# Nanobody designs against a four-helix bundle copper-binding protein

The target is a four-helix bundle copper-binding protein from a Euryarchaeota archaeon.

Target sequence: MNEAQRTDRENLIDRCIQDCRICHSVCVATLSHCLRMGGEHADERHIIALQDCADLCKLSEDALIRSSDMMERICRLCGDVCISCAESCESFKDDRSMALCAETCRTCADSCRKLSRASEAYGSRLTSFS

Starting nanobody, numbered sequentially along the chain: QVQLQESGGGLVQAGGSLRLSCVASGRTDAIENMVWFRQAPGKERKFVAAIILGGTMYAESVKGRFTISRDNAKNTVHLQMNSLKPEDTAVYYCHSLDFDEGLEYWGKGTQVTVSS

This is the structural model for those sequences.
Amino acid sequence: MNEAQRTDRENLIDRCIQDCRICHSVCVATLSHCLRMGGEHADERHIIALQDCADLCKLSEDALIRSSDMMERICRLCGDVCISCAESCESFKDDRSMALCAETCRTCADSCRKLSRASEAYGSRLTSFS
Amino acid sequence: QVQLQESGGGLVQAGGSLRLSCVASGRTDAIENMVWFRQAPGKERKFVAAIILGGTMYAESVKGRFTISRDNAKNTVHLQMNSLKPEDTAVYYCHSLDFDEGLEYWGKGTQVTVSS
């Protein structure tokens, strides 16, 4: 496929799919890491934040792949959840797994935000491309 | 058991290039999910770049300058660092993730020093 002929929106969707896929897997792995560490890592609020982020990222990935009419709204919520999870991970200063998780969550949130903003800028342009 | 060994660090002038390597031993799938971190003196370790599930990620401070790649035949991951800046000075560590077993492995680090 000639990438020079793809729209900016198609590229944003592709990037967001990849970022959500990575974020989901990293959040699941981070949850396992945290349970093994115990203590503050296994704090209920932190574990819930990781689980919520993993769930929303998977939901977003699936919605984007199927071009769901709900995908922008789902991604908006996913972005919010990813930021909350990133903040929770950043509270751990000496844990490289937390640093990676925070980075993947912020990257995913940025992609989700860009997708939502692009849709708002174009209004009802979703039907003008096939 | 997996062991990781970084190499390719050294002293380079600003604007120069270095190529770091992370060689894994013990398992042939040890490089499937690989992350580079760096740590400057007195600072926290910071994410640099990753290959995870076939996708790449880069910290904003290195995007466009650094490229992560994988050589499956040599069980090695590389970090090509171009247009180096003094703020890139740090010890660089590679990190391997095993999502199926929840295990993680770390290298011992390689020093990169960028002089102005």

Every structure and binding effect described here is a computational prediction, with no measurement behind it.

## The CDR3 loop

The first design puts arginine in place of the nanobody's Leu103, and predicted binding is about as strong as in the starting sequence. Neither side chain keeps a consistent contact with the target, which probably explains why swapping a hydrocarbon for a positive charge matters so little. The starting sequence remains the current lead.

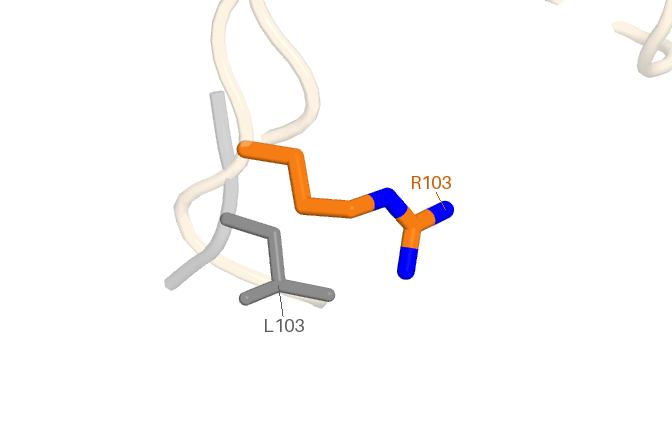
Arginine in place of Leu103, with no target residue near enough to draw; close-ups show the old side chain in gray, the new one in orange and target residues in blue. Here and below, any dashes link polar atoms that lie close in one sampled model; the description keeps to bonds found in a majority of the models.

The design with serine in place of Phe99 shows much poorer predicted binding. The phenyl ring lies against target Ser25, Val26 and Ala29, a helical surface of small side chains well suited to a broad, nonpolar partner. With serine, the nanobody has no reliable modelled position, so I can only infer that the ring helps to seat it. Phe99 stays.

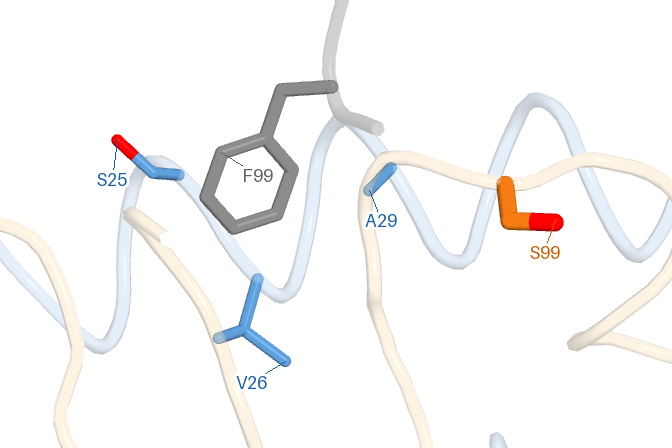
Serine in place of Phe99, overlaid on the earlier design's pose beside target Ser25, Val26 and Ala29.

Lysine in place of Gly102 is predicted to be beneficial for binding. The glycine only brushes target Arg36, and the lysine brushes both Ser32 and Arg36. Such marginal contacts, one with another positive residue, do not explain the gain. This design becomes the current lead, and Lys102 is carried forward.

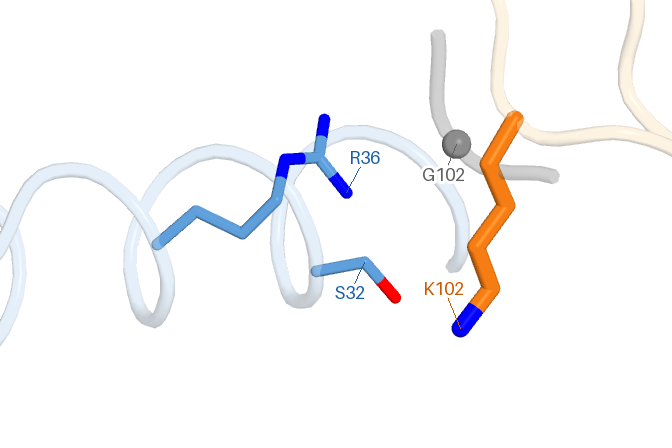
Lysine in place of Gly102, with target Ser32 and Arg36.

With tyrosine in place of Phe99, computed binding drops sharply. The mutation adds just a hydroxyl to the ring that covers target Ser25, Val26 and Ala29, yet the complex no longer settles into a dependable arrangement. Together with the serine result, this suggests that the site prefers a ring without a polar tip, which may lack room or a hydrogen-bonding partner. The mutation is dropped.

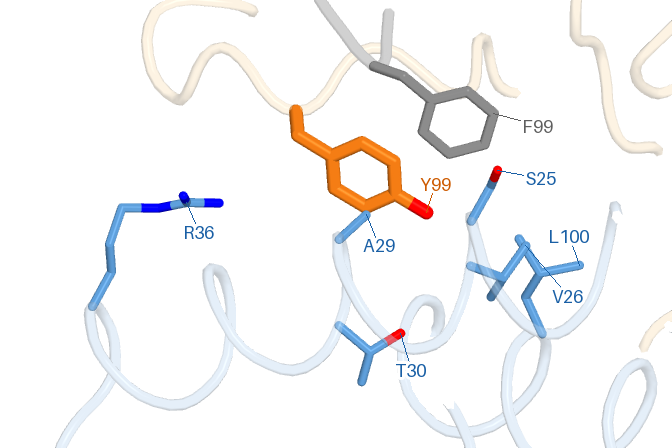
Tyrosine in place of Phe99, overlaid on the earlier design's pose among target Ser25, Val26, Ala29, Thr30, Arg36 and Leu100.

## The CDR2 turn and the base of CDR3

With valine in place of Gly55, modelled binding is far worse than that of the current lead. The glycine grazes target Gln18 and Ile22, while the variant cannot be placed with any certainty. Glycine allows backbone angles that a branched residue resists, so the cost may lie in the shape of the loop. Gly55 is retained.

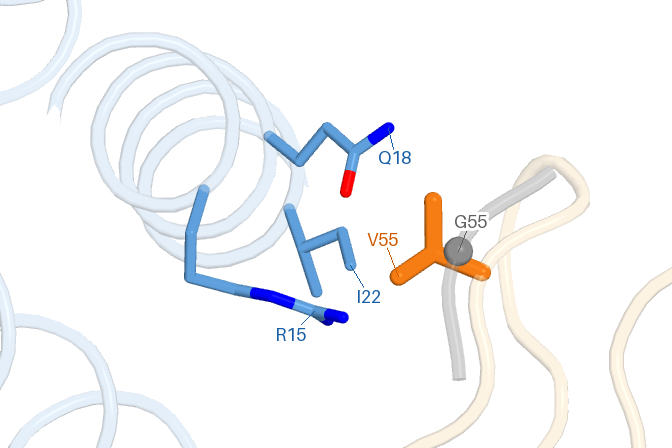
Valine in place of Gly55, with target Arg15, Gln18 and Ile22.

Next comes aspartate in place of His95, which enhances predicted binding. The histidine has no lasting contact with the target, whereas the aspartate rests against target Arg96 and forms a salt bridge with it. The nanobody's Glu104 gains a salt bridge to the same arginine.

That target residue already lies against framework Phe37, Trp106 and Arg45, the last bringing a second positive charge close by. Two carboxylates plausibly make this a more comfortable setting for it. The design takes over as the current lead, carrying both Asp95 and Lys102.

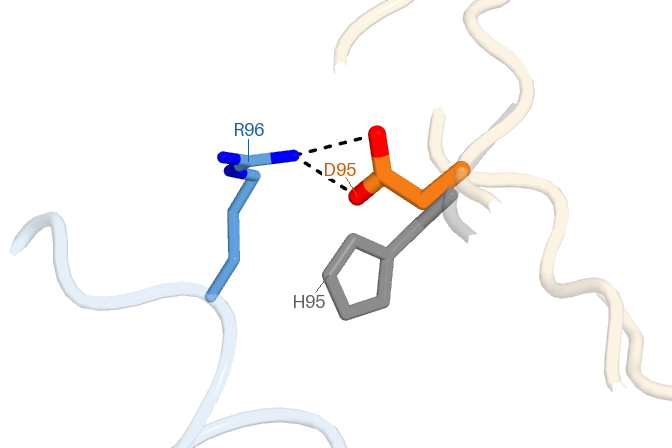
Aspartate in place of His95, with target Arg96.

## CDR2 against the target helices

In the design with leucine in place of Ile52, the predicted association is far weaker than in the current lead. The isoleucine touches both target Ile22 and Leu100, joining two hydrophobic side chains, and the leucine variant finds no convincing docked position. The two residues are isomers, so I suspect that the position of the branch matters to the fit. Ile52 stays.

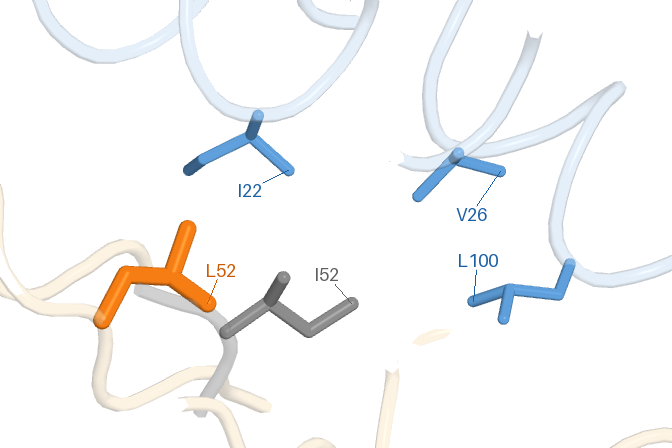
Leucine in place of Ile52, with target Ile22, Val26 and Leu100.

The design with arginine in place of Met57 shows much poorer computed binding. Methionine lies along target Glu103 and Thr104, where its flexible, uncharged chain can follow the helix surface. Arginine could in principle pair with that glutamate, but the model gives no trustworthy complex in which to look for such a pair. Its bulky, strongly hydrated end may fit poorly here, and the methionine is kept.

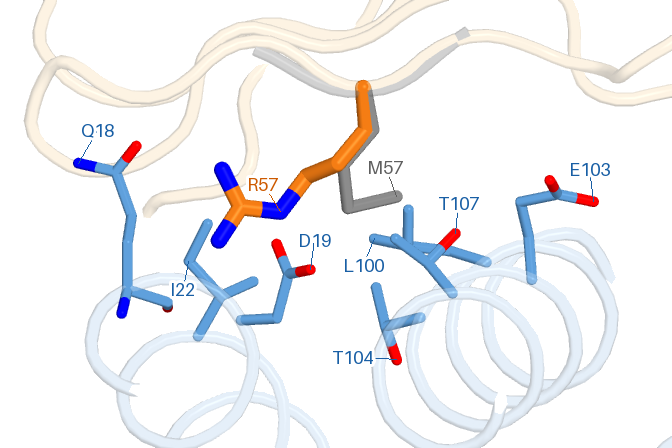
Arginine in place of Met57, overlaid on the earlier design's pose, with target residues including Glu103, Thr104 and Thr107.

Valine in place of Gly55, now in the background containing Asp95, is strongly detrimental to predicted binding. This time the contacts can be read. The valine presses against target Gln18 and Ile22, which glycine only skims, but the nanobody's Leu53 loses its hold on target Arg21 and Ile22. The new contact seems to come at the expense of a more useful neighbour, and the current lead is unchanged.

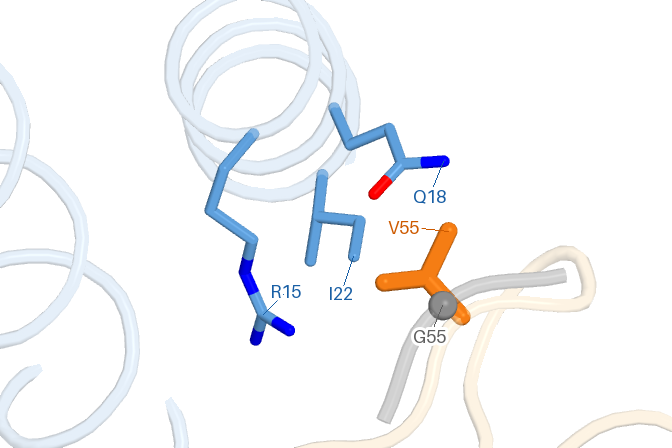
Valine in place of Gly55 in the Asp95 background, with target Arg15, Gln18 and Ile22.

With phenylalanine in place of Leu53, modelled binding falls steeply. Leucine sits against target Arg21 and Ile22, but the ring lies further along the helix, on Ser25, Val26 and Ala29, the patch that the nanobody's Phe99 covers in the current lead. Phe99 loses target Ser25, Ile52 loses target Ile22, and framework Arg45 no longer rests on target Arg96. The two rings appear to compete for one surface, and Leu53 is retained.

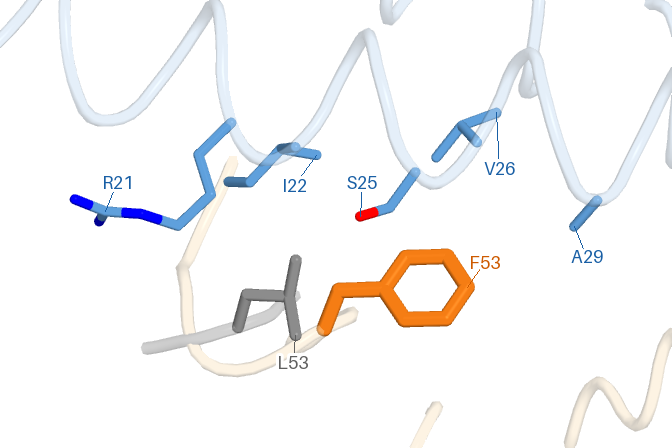
Phenylalanine in place of Leu53, with target Arg21, Ile22, Ser25, Val26 and Ala29.

With asparagine in place of Thr56, predicted binding is much worse than that of the current lead. The threonine has only a glancing contact with target Gln18, yet the variant has no well-defined position on the target. So light a contact does not account for the loss, though an effect on CDR2 conformation is possible. The mutation is set aside.

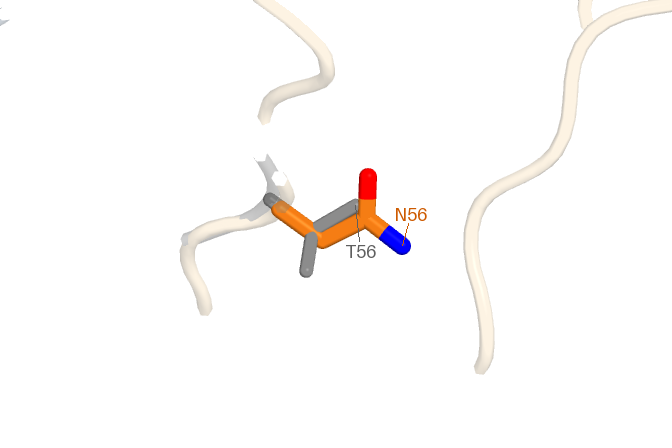
Asparagine in place of Thr56, overlaid on the earlier design's pose, with no target residue within drawing range.

## The patch around target Ser25

Serine in place of Phe99, this time alongside Asp95 and Lys102, diminishes computed binding. The ring's contacts with target Ser25, Val26 and Ala29 disappear, and the short serine makes no stable contact of its own. The salt bridge from the nanobody's Glu104 to target Arg96 also goes, suggesting that the ring helps position the rest of CDR3. Phe99 again stays.

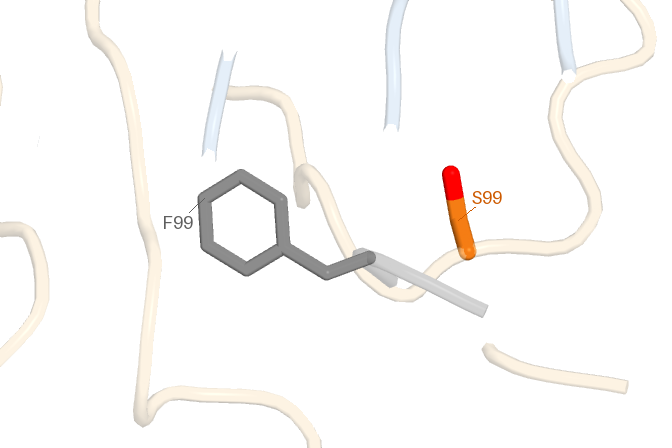
Serine in place of Phe99, with the old binder overlaid on the new pose and no target residue close enough to show.

In the design with tyrosine in place of Leu53, the modelled interaction is far weaker than in the current lead. The tyrosine gives up leucine's contacts with target Arg21 and Ile22 and lands on Ser25, while the nanobody's Phe99 loses Ser25 and Val26. Framework Arg45 slips off target Arg96, and the nanobody's Glu60 comes near the similarly charged target Asp110. Both aromatics tried at position 53 thus seem to intrude on Phe99, and the leucine is kept.

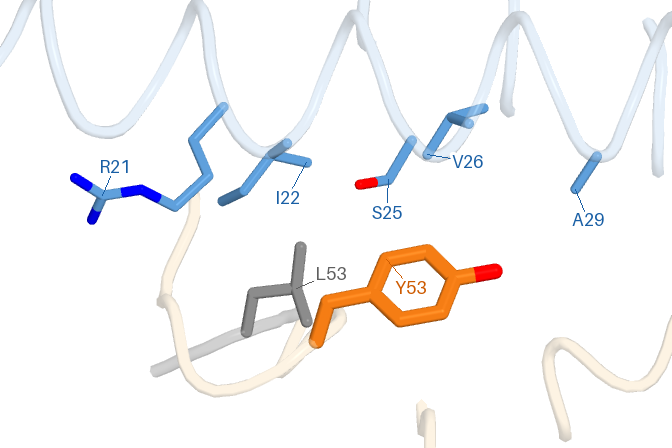
Tyrosine in place of Leu53, with target Arg21, Ile22, Ser25, Val26 and Ala29.

## Around target Arg96 and Leu100

The design with tryptophan in place of Tyr105 shows poorer predicted binding. Tyrosine just reaches target Arg96, and tryptophan keeps no regular contact at all. The adjacent Glu104 of the nanobody loses its salt bridge to that arginine, so the larger ring may act by disturbing its neighbour. Tyr105 remains.

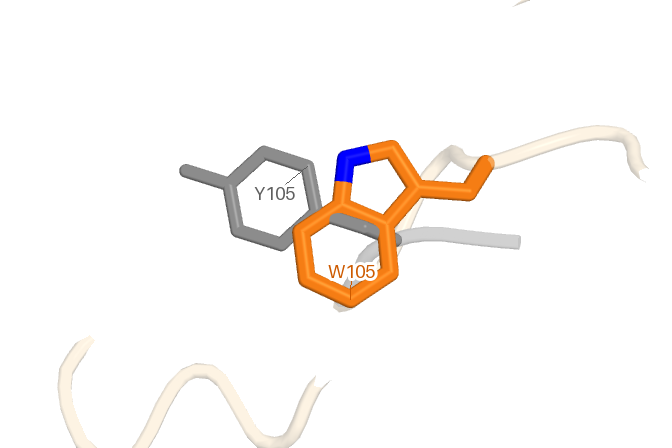
Tryptophan in place of Tyr105, with no target residue near enough to appear.

For computed binding, methionine in place of Val35 is highly detrimental. Both side chains touch target Leu100, so the local hydrophobic contact survives. However, the nanobody's Glu104 loses its salt bridge to target Arg96, and Arg45 moves away from that residue too. Relief of the repulsion between the arginines evidently does not compensate. My reading is that the longer side chain props the surfaces apart, and the current lead keeps valine.

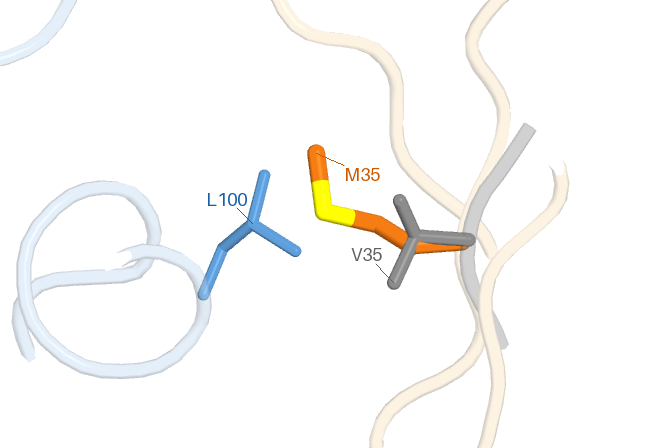
Methionine in place of Val35, with target Leu100.

With asparagine in place of Asp95, predicted binding goes down. Asparagine is nearly the same size and shape but neutral, and it keeps neither the salt bridge nor the close contact with target Arg96. Since histidine also fails to engage that arginine, the negative charge is the likeliest source of aspartate's advantage. Asp95 stays.

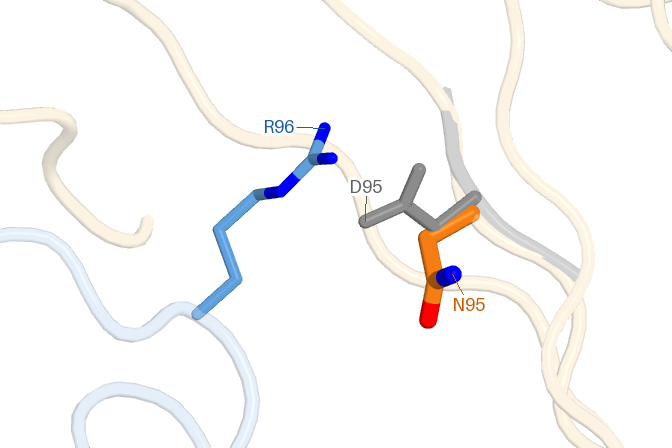
Asparagine in place of Asp95, with target Arg96.

## The CDR2 glycines

With arginine in place of Gly55, modelled binding is worse than that of the current lead. Where glycine lightly touches target Gln18 and Ile22, arginine lies against both and forms a salt bridge with Asp19, though it also runs up against the positive Arg15.

Elsewhere, the nanobody's Leu53 loses target Arg21, Met57 loses target Thr104, and Glu104 loses its bridge to target Arg96. As with valine, a side chain here appears to unsettle established contacts by more than it adds. The glycine is retained.

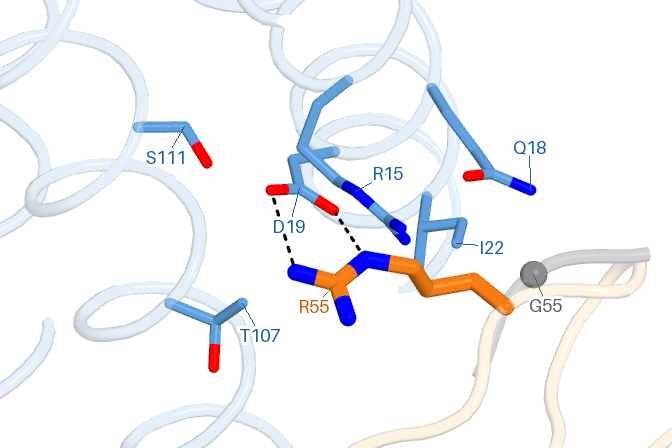
Arginine in place of Gly55, with target residues including Arg15, Gln18, Asp19 and Ile22.

Here the mutation is histidine in place of Gly54, and predicted binding is greatly diminished. The glycine skims target Gln18, while the histidine finds no consistent partner and the nanobody shifts on the target. Its Leu53 comes off target Ile22, and its Phe99 comes off target Ser25 and Val26. The turn probably relies on glycine's small size or backbone freedom, and the mutation is dropped.

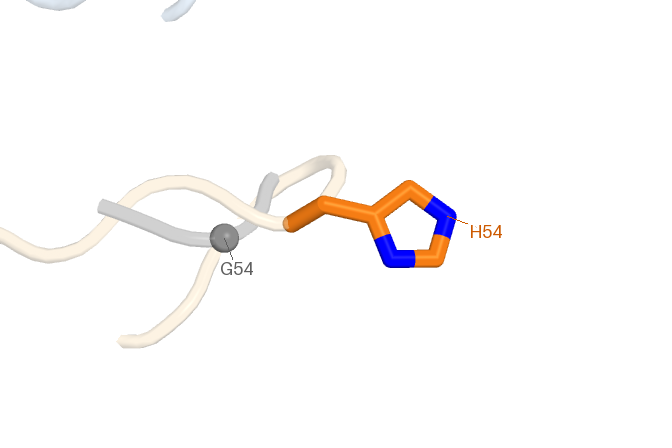
Histidine in place of Gly54, with no target residue close enough to draw.

## The complex as a whole

The best design carries aspartate in place of His95 and lysine in place of Gly102. Its predicted binding is far better than that of the starting nanobody, although the modelled interface is only moderately certain.

Final sequence: QVQLQESGGGLVQAGGSLRLSCVASGRTDAIENMVWFRQAPGKERKFVAAIILGGTMYAESVKGRFTISRDNAKNTVHLQMNSLKPEDTAVYYCDSLDFDEKLEYWGKGTQVTVSS

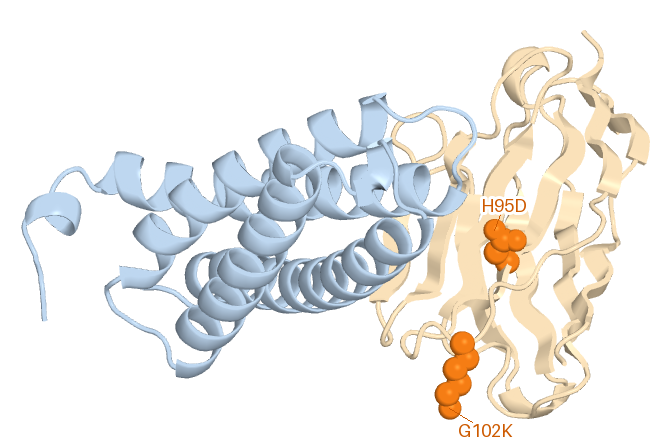
The whole final complex, with the target in pale blue, the nanobody in pale orange and the side chains that differ from the start as orange spheres.

## What this target wants from a binder

The predictions favor negative charge around target Arg96. The nanobody supplies it through Asp95 and Glu104, with Phe37, Arg45 and Trp106 alongside, and a neutral amide at position 95 is a poorer substitute. Nearby, framework Glu44 pairs with target Lys93 despite lying close to target Asp94, though its contribution is untested.

Across the helices, the models favor closely fitted nonpolar side chains. The nanobody's Val35, Phe47, Ile52 and Leu97 surround target Leu100, and Ile52 also reaches target Ile22. Leu53 covers target Arg21 and Ile22, Met57 lies along target Glu103 and Thr104, and Phe99 occupies target Ser25, Val26 and Ala29.

At the margins, the predictions favor keeping the nanobody's Gly54, Gly55, Thr56 and Tyr105. They also prefer lysine to glycine at position 102, for no clear structural reason, and accept either leucine or arginine at 103.

The changes they disfavor are a longer side chain at nanobody position 35, different branching at 52, an aromatic ring at 53, arginine at 57, and a small or hydroxyl-bearing residue at 99. In these models, a new contact or even a new salt bridge is a poor trade when it displaces the contacts around it.